Substitutions in an antibody Fv directed at a SPOR domain-containing protein

The target, a SPOR domain-containing protein from a Saprospiraceae bacterium: MDSNTETAVKEYNNNQLAQTMIPVYTIQFKITSDRHEMERELATFRNEYNLKPKWTQKGPYYYLKAGAYRTKLEGYADMKAISTKYPGAFYRRKVKKQLILD

The starting Fv: VH: QVQLQETGGGLVQPGGSMKISCVTSGFTFSENEMSWVRQSPGKGLEWVAEIDIKRDGGTTYYAPSVKGRFTVSRDDSQNMVYLQMNNLRAEDTGIYYCAQPDINLQTLKYWGQGTTVTVSS VL: DIVLTQTPLTLPVSPGQRATISCRASQSLNQDRIILLNWYQQKPGQPPKLLVHALSTLASGVPARFSGSGSGTDFTLTIHPVEPEDFATYYCQQKFRNVWTFGGGTKLEIK

Binder residues carry the prefix H: (heavy) or L: (light), and target residues carry none. Numbering is sequential along each chain rather than following an antibody scheme. All structures and binding effects described here are computed, and none has been measured.

The site spans strand residues, including Y25, K30, I31, Y61 and F90 to R93, along with helical K72 and a loop containing P87 and G88. At the start, H:E33 forms salt bridges with K72 and R93, H:D52 pairs with K72, and H:D56 hydrogen-bonds to Y25 and the K72 backbone. CDR-H3 lies along F90, R92 and R93. In the light chain, CDR-L1 meets I31, S33 and Y61, while CDR-L3 covers P87 and G88.

The first variant, L:Q31L + L:F96Q, ranks better than the starting design. In CDR-L1, leucine gives up the glutamine's hydrogen bond to S33 and finds no lasting partner. In CDR-L3, glutamine rests on P87 and G88 as phenylalanine did, so this contact apparently needs no aromatic ring. Elsewhere H:R55 loosens from T71, but H:E31 gains a salt bridge with K96, L:L36 meets I31, and L:R97 forms a backbone-to-backbone hydrogen bond with P87. The benefit may come from these indirect adjustments. Both substitutions are carried forward.

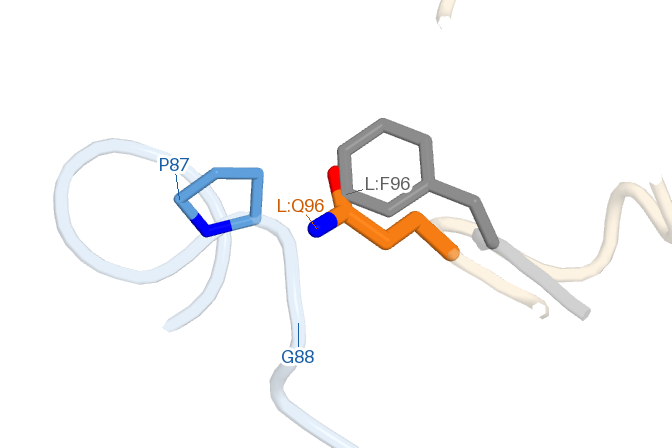
L:F96Q beside P87 and G88, with the old side chain gray, the new one orange and target residues blue, as in the other close-ups. Here and below, any dashes link polar atoms that lie close in one sampled model; the description keeps to bonds found in a majority of the models.

H:I53Y + L:R97G ranks far worse than the best design so far. The tyrosine in CDR-H2 leans on R93, which isoleucine only grazed. Glycine in CDR-L3, however, loses the arginine's hydrogen bonds to the S83 and P87 backbones and its fit against the proline ring. That lost anchorage is a plausible cause, although the bulky tyrosine may contribute.

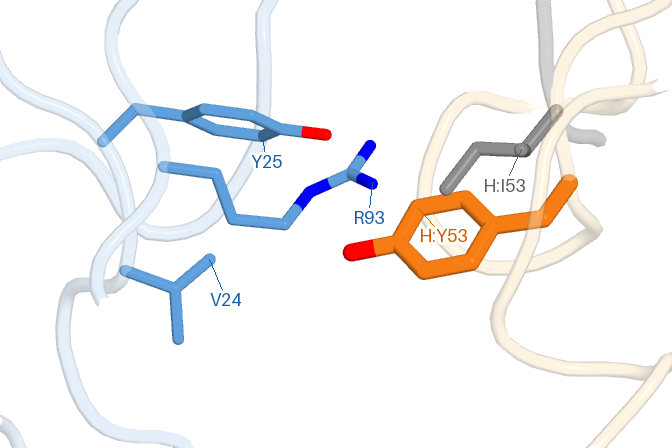
H:I53Y with V24, Y25 and R93.

L:D32H + L:R33F, in CDR-L1, is predicted to weaken binding greatly. L:D32 forms a salt bridge with K30, which a mostly uncharged histidine does not replace. Phenylalanine reaches G88, but the pose shifts, and the H:E31 salt bridge and the backbone-to-backbone bond between L:R97 and P87 disappear. The new nonpolar contact seems poor compensation.

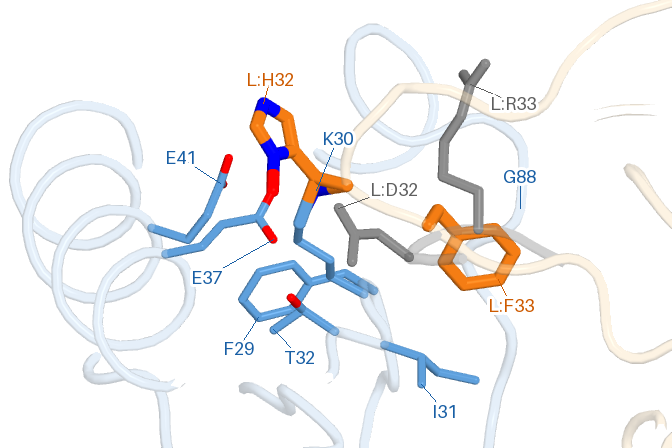
L:D32H and L:R33F with K30, I31, E37 and G88.

The variant H:I53Y + L:L36E also ranks far worse, and its complex cannot be modelled reliably. In the best design so far, L:L36 of CDR-L1 lies against I31 and F90. A carboxylate would be costly to bury between these nonpolar side chains, though the accompanying tyrosine prevents a clean attribution.

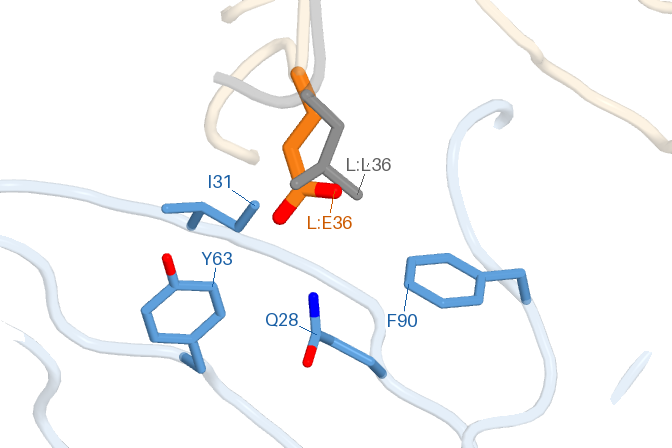
L:L36E laid onto the earlier pose, with Q28, I31, Y63 and F90.

H:I103Q + L:R97D is predicted to be strongly deleterious, leaving the binding mode uncertain. H:I103 in CDR-H3 normally offers a nonpolar surface to R93, a role for which glutamine is less suited. Aspartate is shorter than L:R97 and cannot donate side-chain hydrogen bonds to backbone carbonyls such as that of S83. Either change could account for the result.

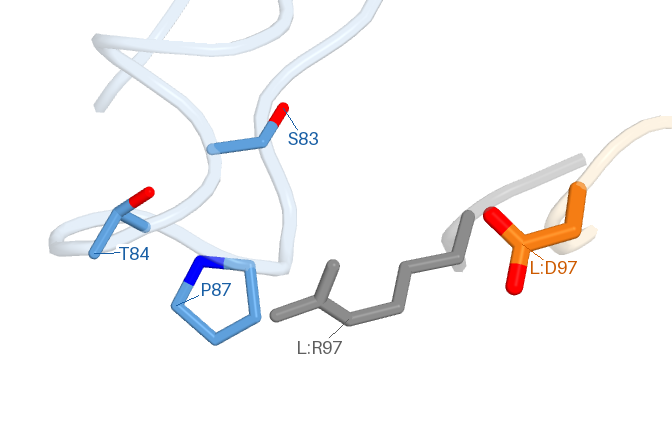
L:R97D with S83, T84 and P87.

The predicted effect of L:L31S + L:I35L is neutral. Neither leucine nor serine at L:31 has a persistent partner. At L:35, also in CDR-L1, leucine loses the isoleucine's contacts with I31 and Y61, and the Fv adopts a different pose. An equal ranking can therefore conceal a changed interface. Neither substitution is kept.

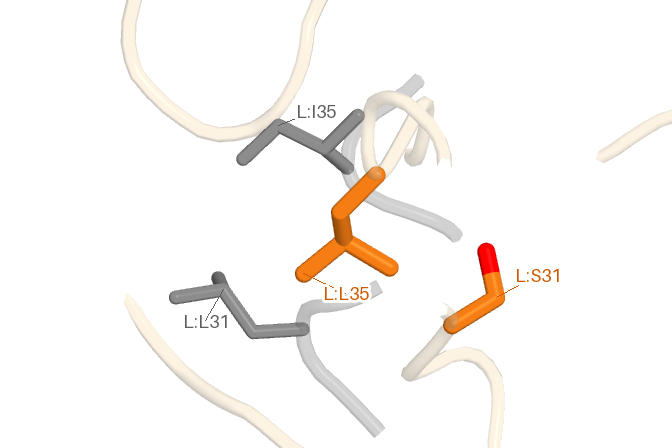
L:I35L and L:L31S, with the old binder laid onto the new pose and no target residue close enough to draw.

With H:Q106L + L:I35D, the design ranks far worse and has no dependable placement on the target. Aspartate puts a charge where L:I35 meets the hydrophobic I31 and Y61, a likely mismatch. Leucine replaces the CDR-H3 glutamine that lies against F90, a chemically plausible exchange whose own effect is hidden here.

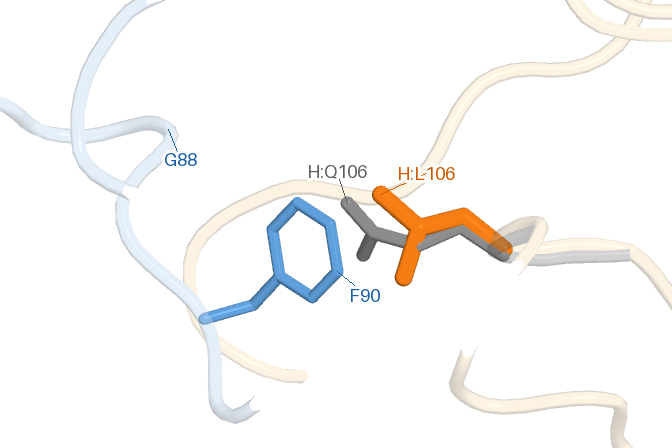
H:Q106L laid onto the earlier pose, with G88 and F90.

A large loss of binding is predicted for H:I53Y + L:D32W. No trustworthy pose emerges, but tryptophan necessarily removes the charge that pairs with K30, and it demands much more room. H:I53Y has now fared badly with three different partners, which casts suspicion on it without testing it alone.

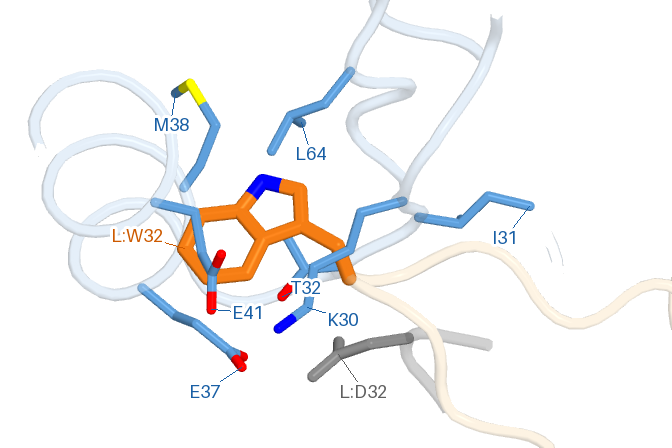
L:D32W laid onto the earlier pose, with K30, I31, T32 and E37.

H:Q106L + L:I35F ranks far worse, again without a well-defined complex. This time L:35 stays hydrophobic opposite I31 and Y61, so buried charge cannot be the explanation. Either the ring is too large, or the recurring leucine is a poor replacement for glutamine beside F90.

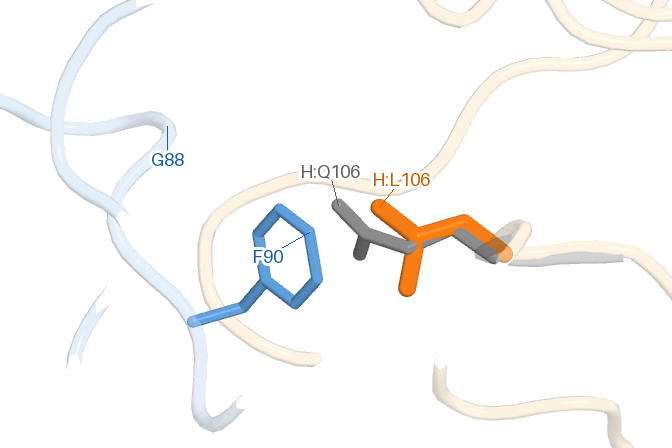
H:Q106L, from the variant containing L:I35F, laid onto the earlier pose with G88 and F90.

H:R55K + L:R33S leaves the ranking essentially unchanged. Lysine in CDR-H2 brushes T71 as arginine did, and also Q19 and T20. Serine trades a faint contact with I31 for one with G88. Both arginines appear peripheral in this pose, and the best design so far stands.

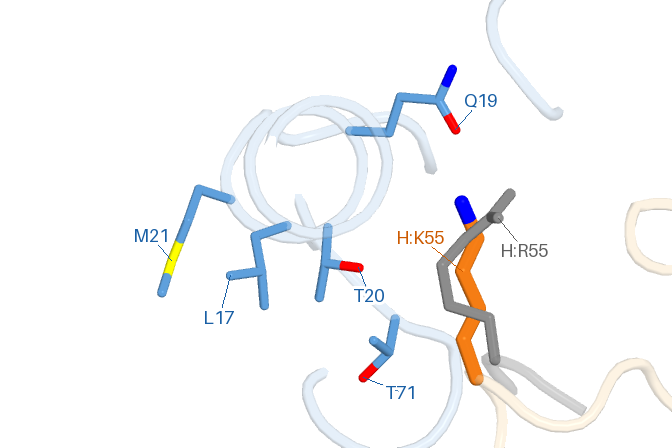
H:R55K with Q19, T20 and T71.

L:R33L + L:I35F is predicted to strengthen binding. Leucine settles against P87 and G88, whereas arginine only skimmed I31, and phenylalanine preserves the contacts with I31 and Y61. L:L31 now engages I31 and T32 as well. The H:E31 salt bridge is lost, as are the contacts of L:L36 with I31 and L:Q96 with G88, but broader nonpolar coverage by CDR-L1 probably outweighs them. Since phenylalanine fits here, H:Q106L becomes the likelier cause of the earlier loss. Both substitutions join the best design so far.

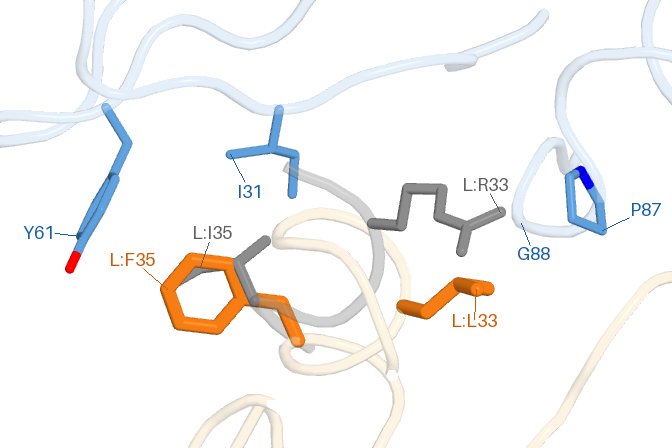
L:I35F and L:R33L with I31, Y61, P87 and G88.

H:D56K + L:L33Q ranks far worse, and the model cannot place the Fv with confidence. By now H:D56 in CDR-H2 forms a salt bridge with R93 in addition to its hydrogen bonds to Y25 and the K72 backbone. Lysine would bring positive charge to an already basic patch, while glutamine makes the surface facing P87 and G88 more polar.

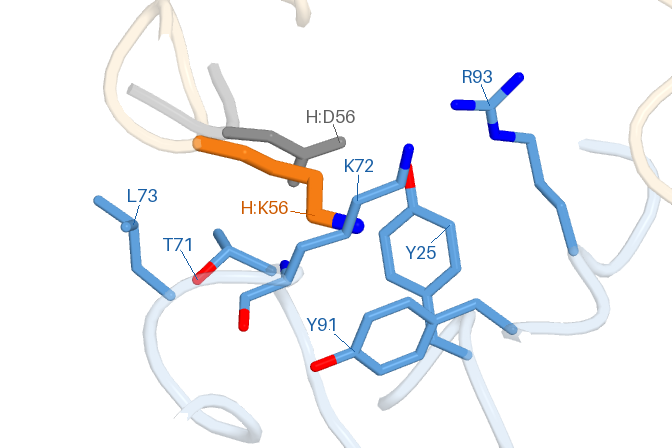
H:D56K laid onto the earlier pose, with Y25, K72 and R93.

The seemingly conservative H:N104S + L:L31I is predicted to be highly deleterious. Serine in CDR-H3 retains the hydrogen bonds to R92 and R93 but no longer nestles against R93, which also loses its bonds to H:E31 and H:D56. Isoleucine, branched closer to the backbone, makes only glancing contacts where leucine fitted against I31, T32 and Y61. Side-chain shape may matter at both positions.

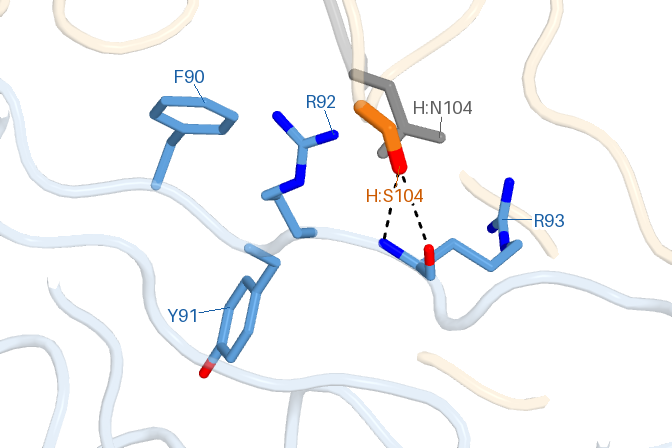
H:N104S with F90, Y91, R92 and R93.

For L:I34A + L:N98G, the prediction is beneficial. Neither position, in CDR-L1 and CDR-L3 respectively, holds a steady contact with the target before or after. Their neighbors change instead: L:R97 gains a hydrogen bond to the T84 backbone, and L:L36 leaves F90. Smaller residues may let the loops settle differently, though the contacts do not establish this. The pair is carried forward.

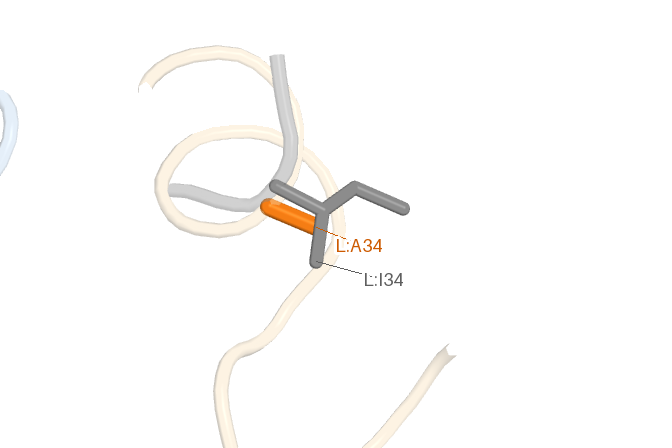
L:I34A, with no target residue close enough to draw.

H:D56N + L:L33H ranks far worse than this updated design and yields no reliable complex. Asparagine keeps the aspartate's size and can still form hydrogen bonds, but it lacks the charge for the R93 salt bridge. Histidine, meanwhile, replaces the leucine resting on P87.

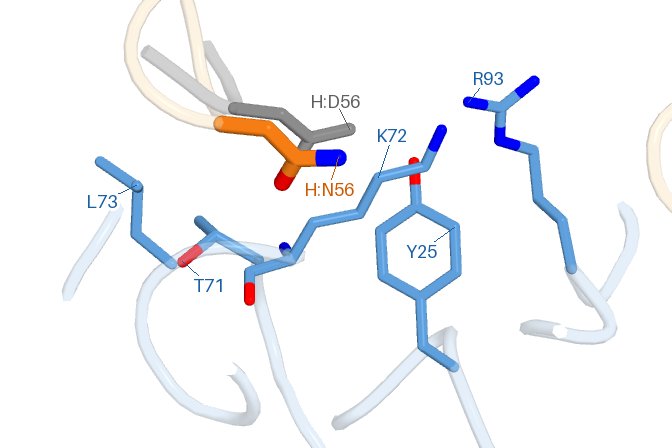
H:D56N laid onto the earlier pose, with Y25, T71, K72 and R93.

L:L33H + L:L36I is predicted to weaken binding, though less severely. Histidine leaves P87 for slight contacts with F29, K30, I31 and Y86, and isoleucine loses the leucine's contact with G88. L:L31 lets go of I31 and T32, while L:D32 approaches the like-charged E37. CDR-L1 thus appears to be unseated. The milder outcome suggests that H:D56N contributed to the preceding loss.

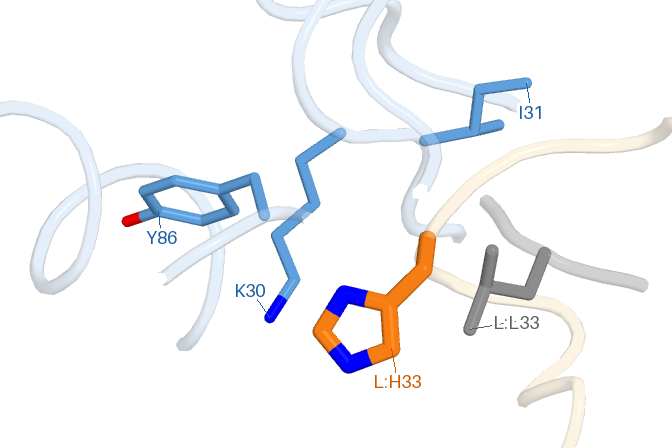
L:L33H with K30, I31 and Y86, the old binder laid onto the new pose.

The aromatic pair H:R55F + L:N30W ranks far worse. Phenylalanine makes firmer contact with T71 than arginine did, and tryptophan in CDR-L1 merely grazes K30, as asparagine did. The salt bridge between L:D32 and K30 breaks, however, perhaps disturbed by the large ring nearby. This echoes the poor outcomes of variants that replace L:D32.

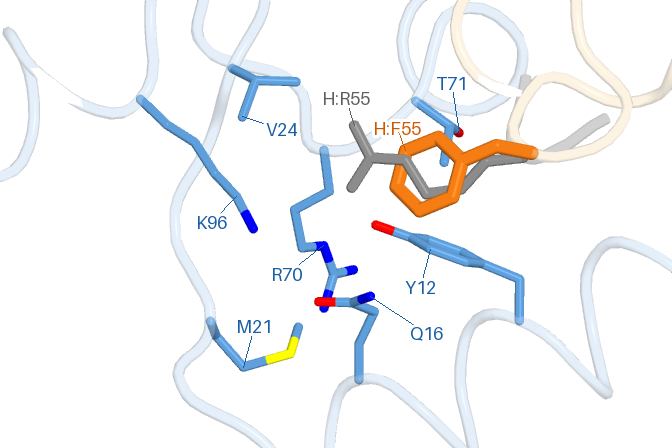
H:R55F with M21, V24, R70 and T71.

H:E33Q + H:N104W brings a steep drop in predicted binding. In CDR-H1, removing the glutamate's charge abolishes its salt bridges with K72 and R93. Tryptophan still lies against R93 but loses the asparagine's hydrogen bonds to R92 and R93, and the H:D56 salt bridge goes too. Bulk seems unable to replace this polar network.

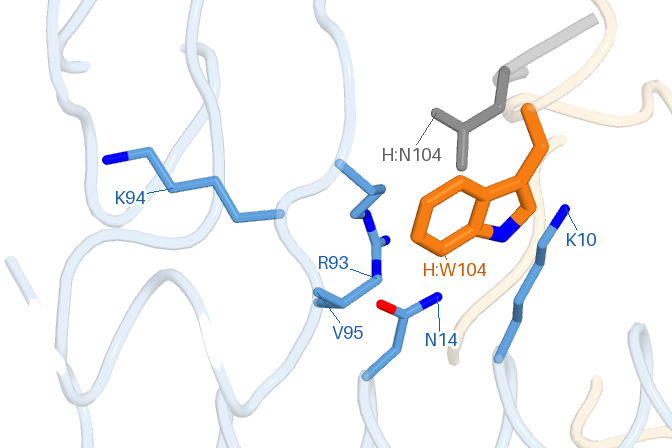
H:N104W with R93, K94 and V95, the old binder laid onto the new pose.

The best design overall carries L:Q31L + L:R33L + L:I34A + L:I35F + L:F96Q + L:N98G, with the heavy chain unchanged. It ranks far better than the start, and its interface is predicted with confidence.

Its sequence: VH: QVQLQETGGGLVQPGGSMKISCVTSGFTFSENEMSWVRQSPGKGLEWVAEIDIKRDGGTTYYAPSVKGRFTVSRDDSQNMVYLQMNNLRAEDTGIYYCAQPDINLQTLKYWGQGTTVTVSS VL: DIVLTQTPLTLPVSPGQRATISCRASQSLNLDLAFLLNWYQQKPGQPPKLLVHALSTLASGVPARFSGSGSGTDFTLTIHPVEPEDFATYYCQQKQRGVWTFGGGTKLEIK

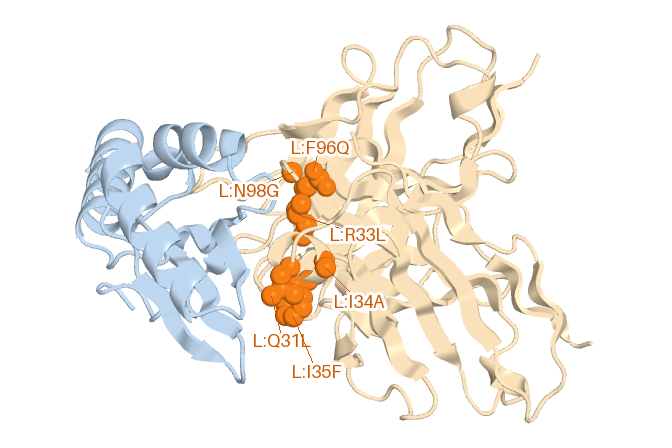
The final complex, with the target pale blue, the binder pale orange and side chains that differ from the start as orange spheres.

Because substitutions come in pairs, the preferences of single positions remain inferences. Around the target's K72 and R93, the predictions favor carboxylates at H:E33, H:D52 and H:D56. Along F90 to R93, they favor the existing CDR-H3: nonpolar H:I103, hydrogen-bonding H:N104 and the glutamine H:Q106. K30 calls for the negative charge of L:D32, and the backbone of S83, T84 and P87 suits the long hydrogen-bond donor L:R97.

The surface formed by I31, Y61, P87 and G88 favors hydrophobic side chains of suitable shape, here L:L31, L:L33, L:F35 and L:L36, while glutamine suffices at L:96. Small residues at L:34 and L:98 may help indirectly. The predictions argue against neutralizing or reversing the salt-bridging acids, shortening L:R97, placing acids at L:35 or L:36, and adding large aromatics at H:53 or L:30, where the target offers little compensating contact.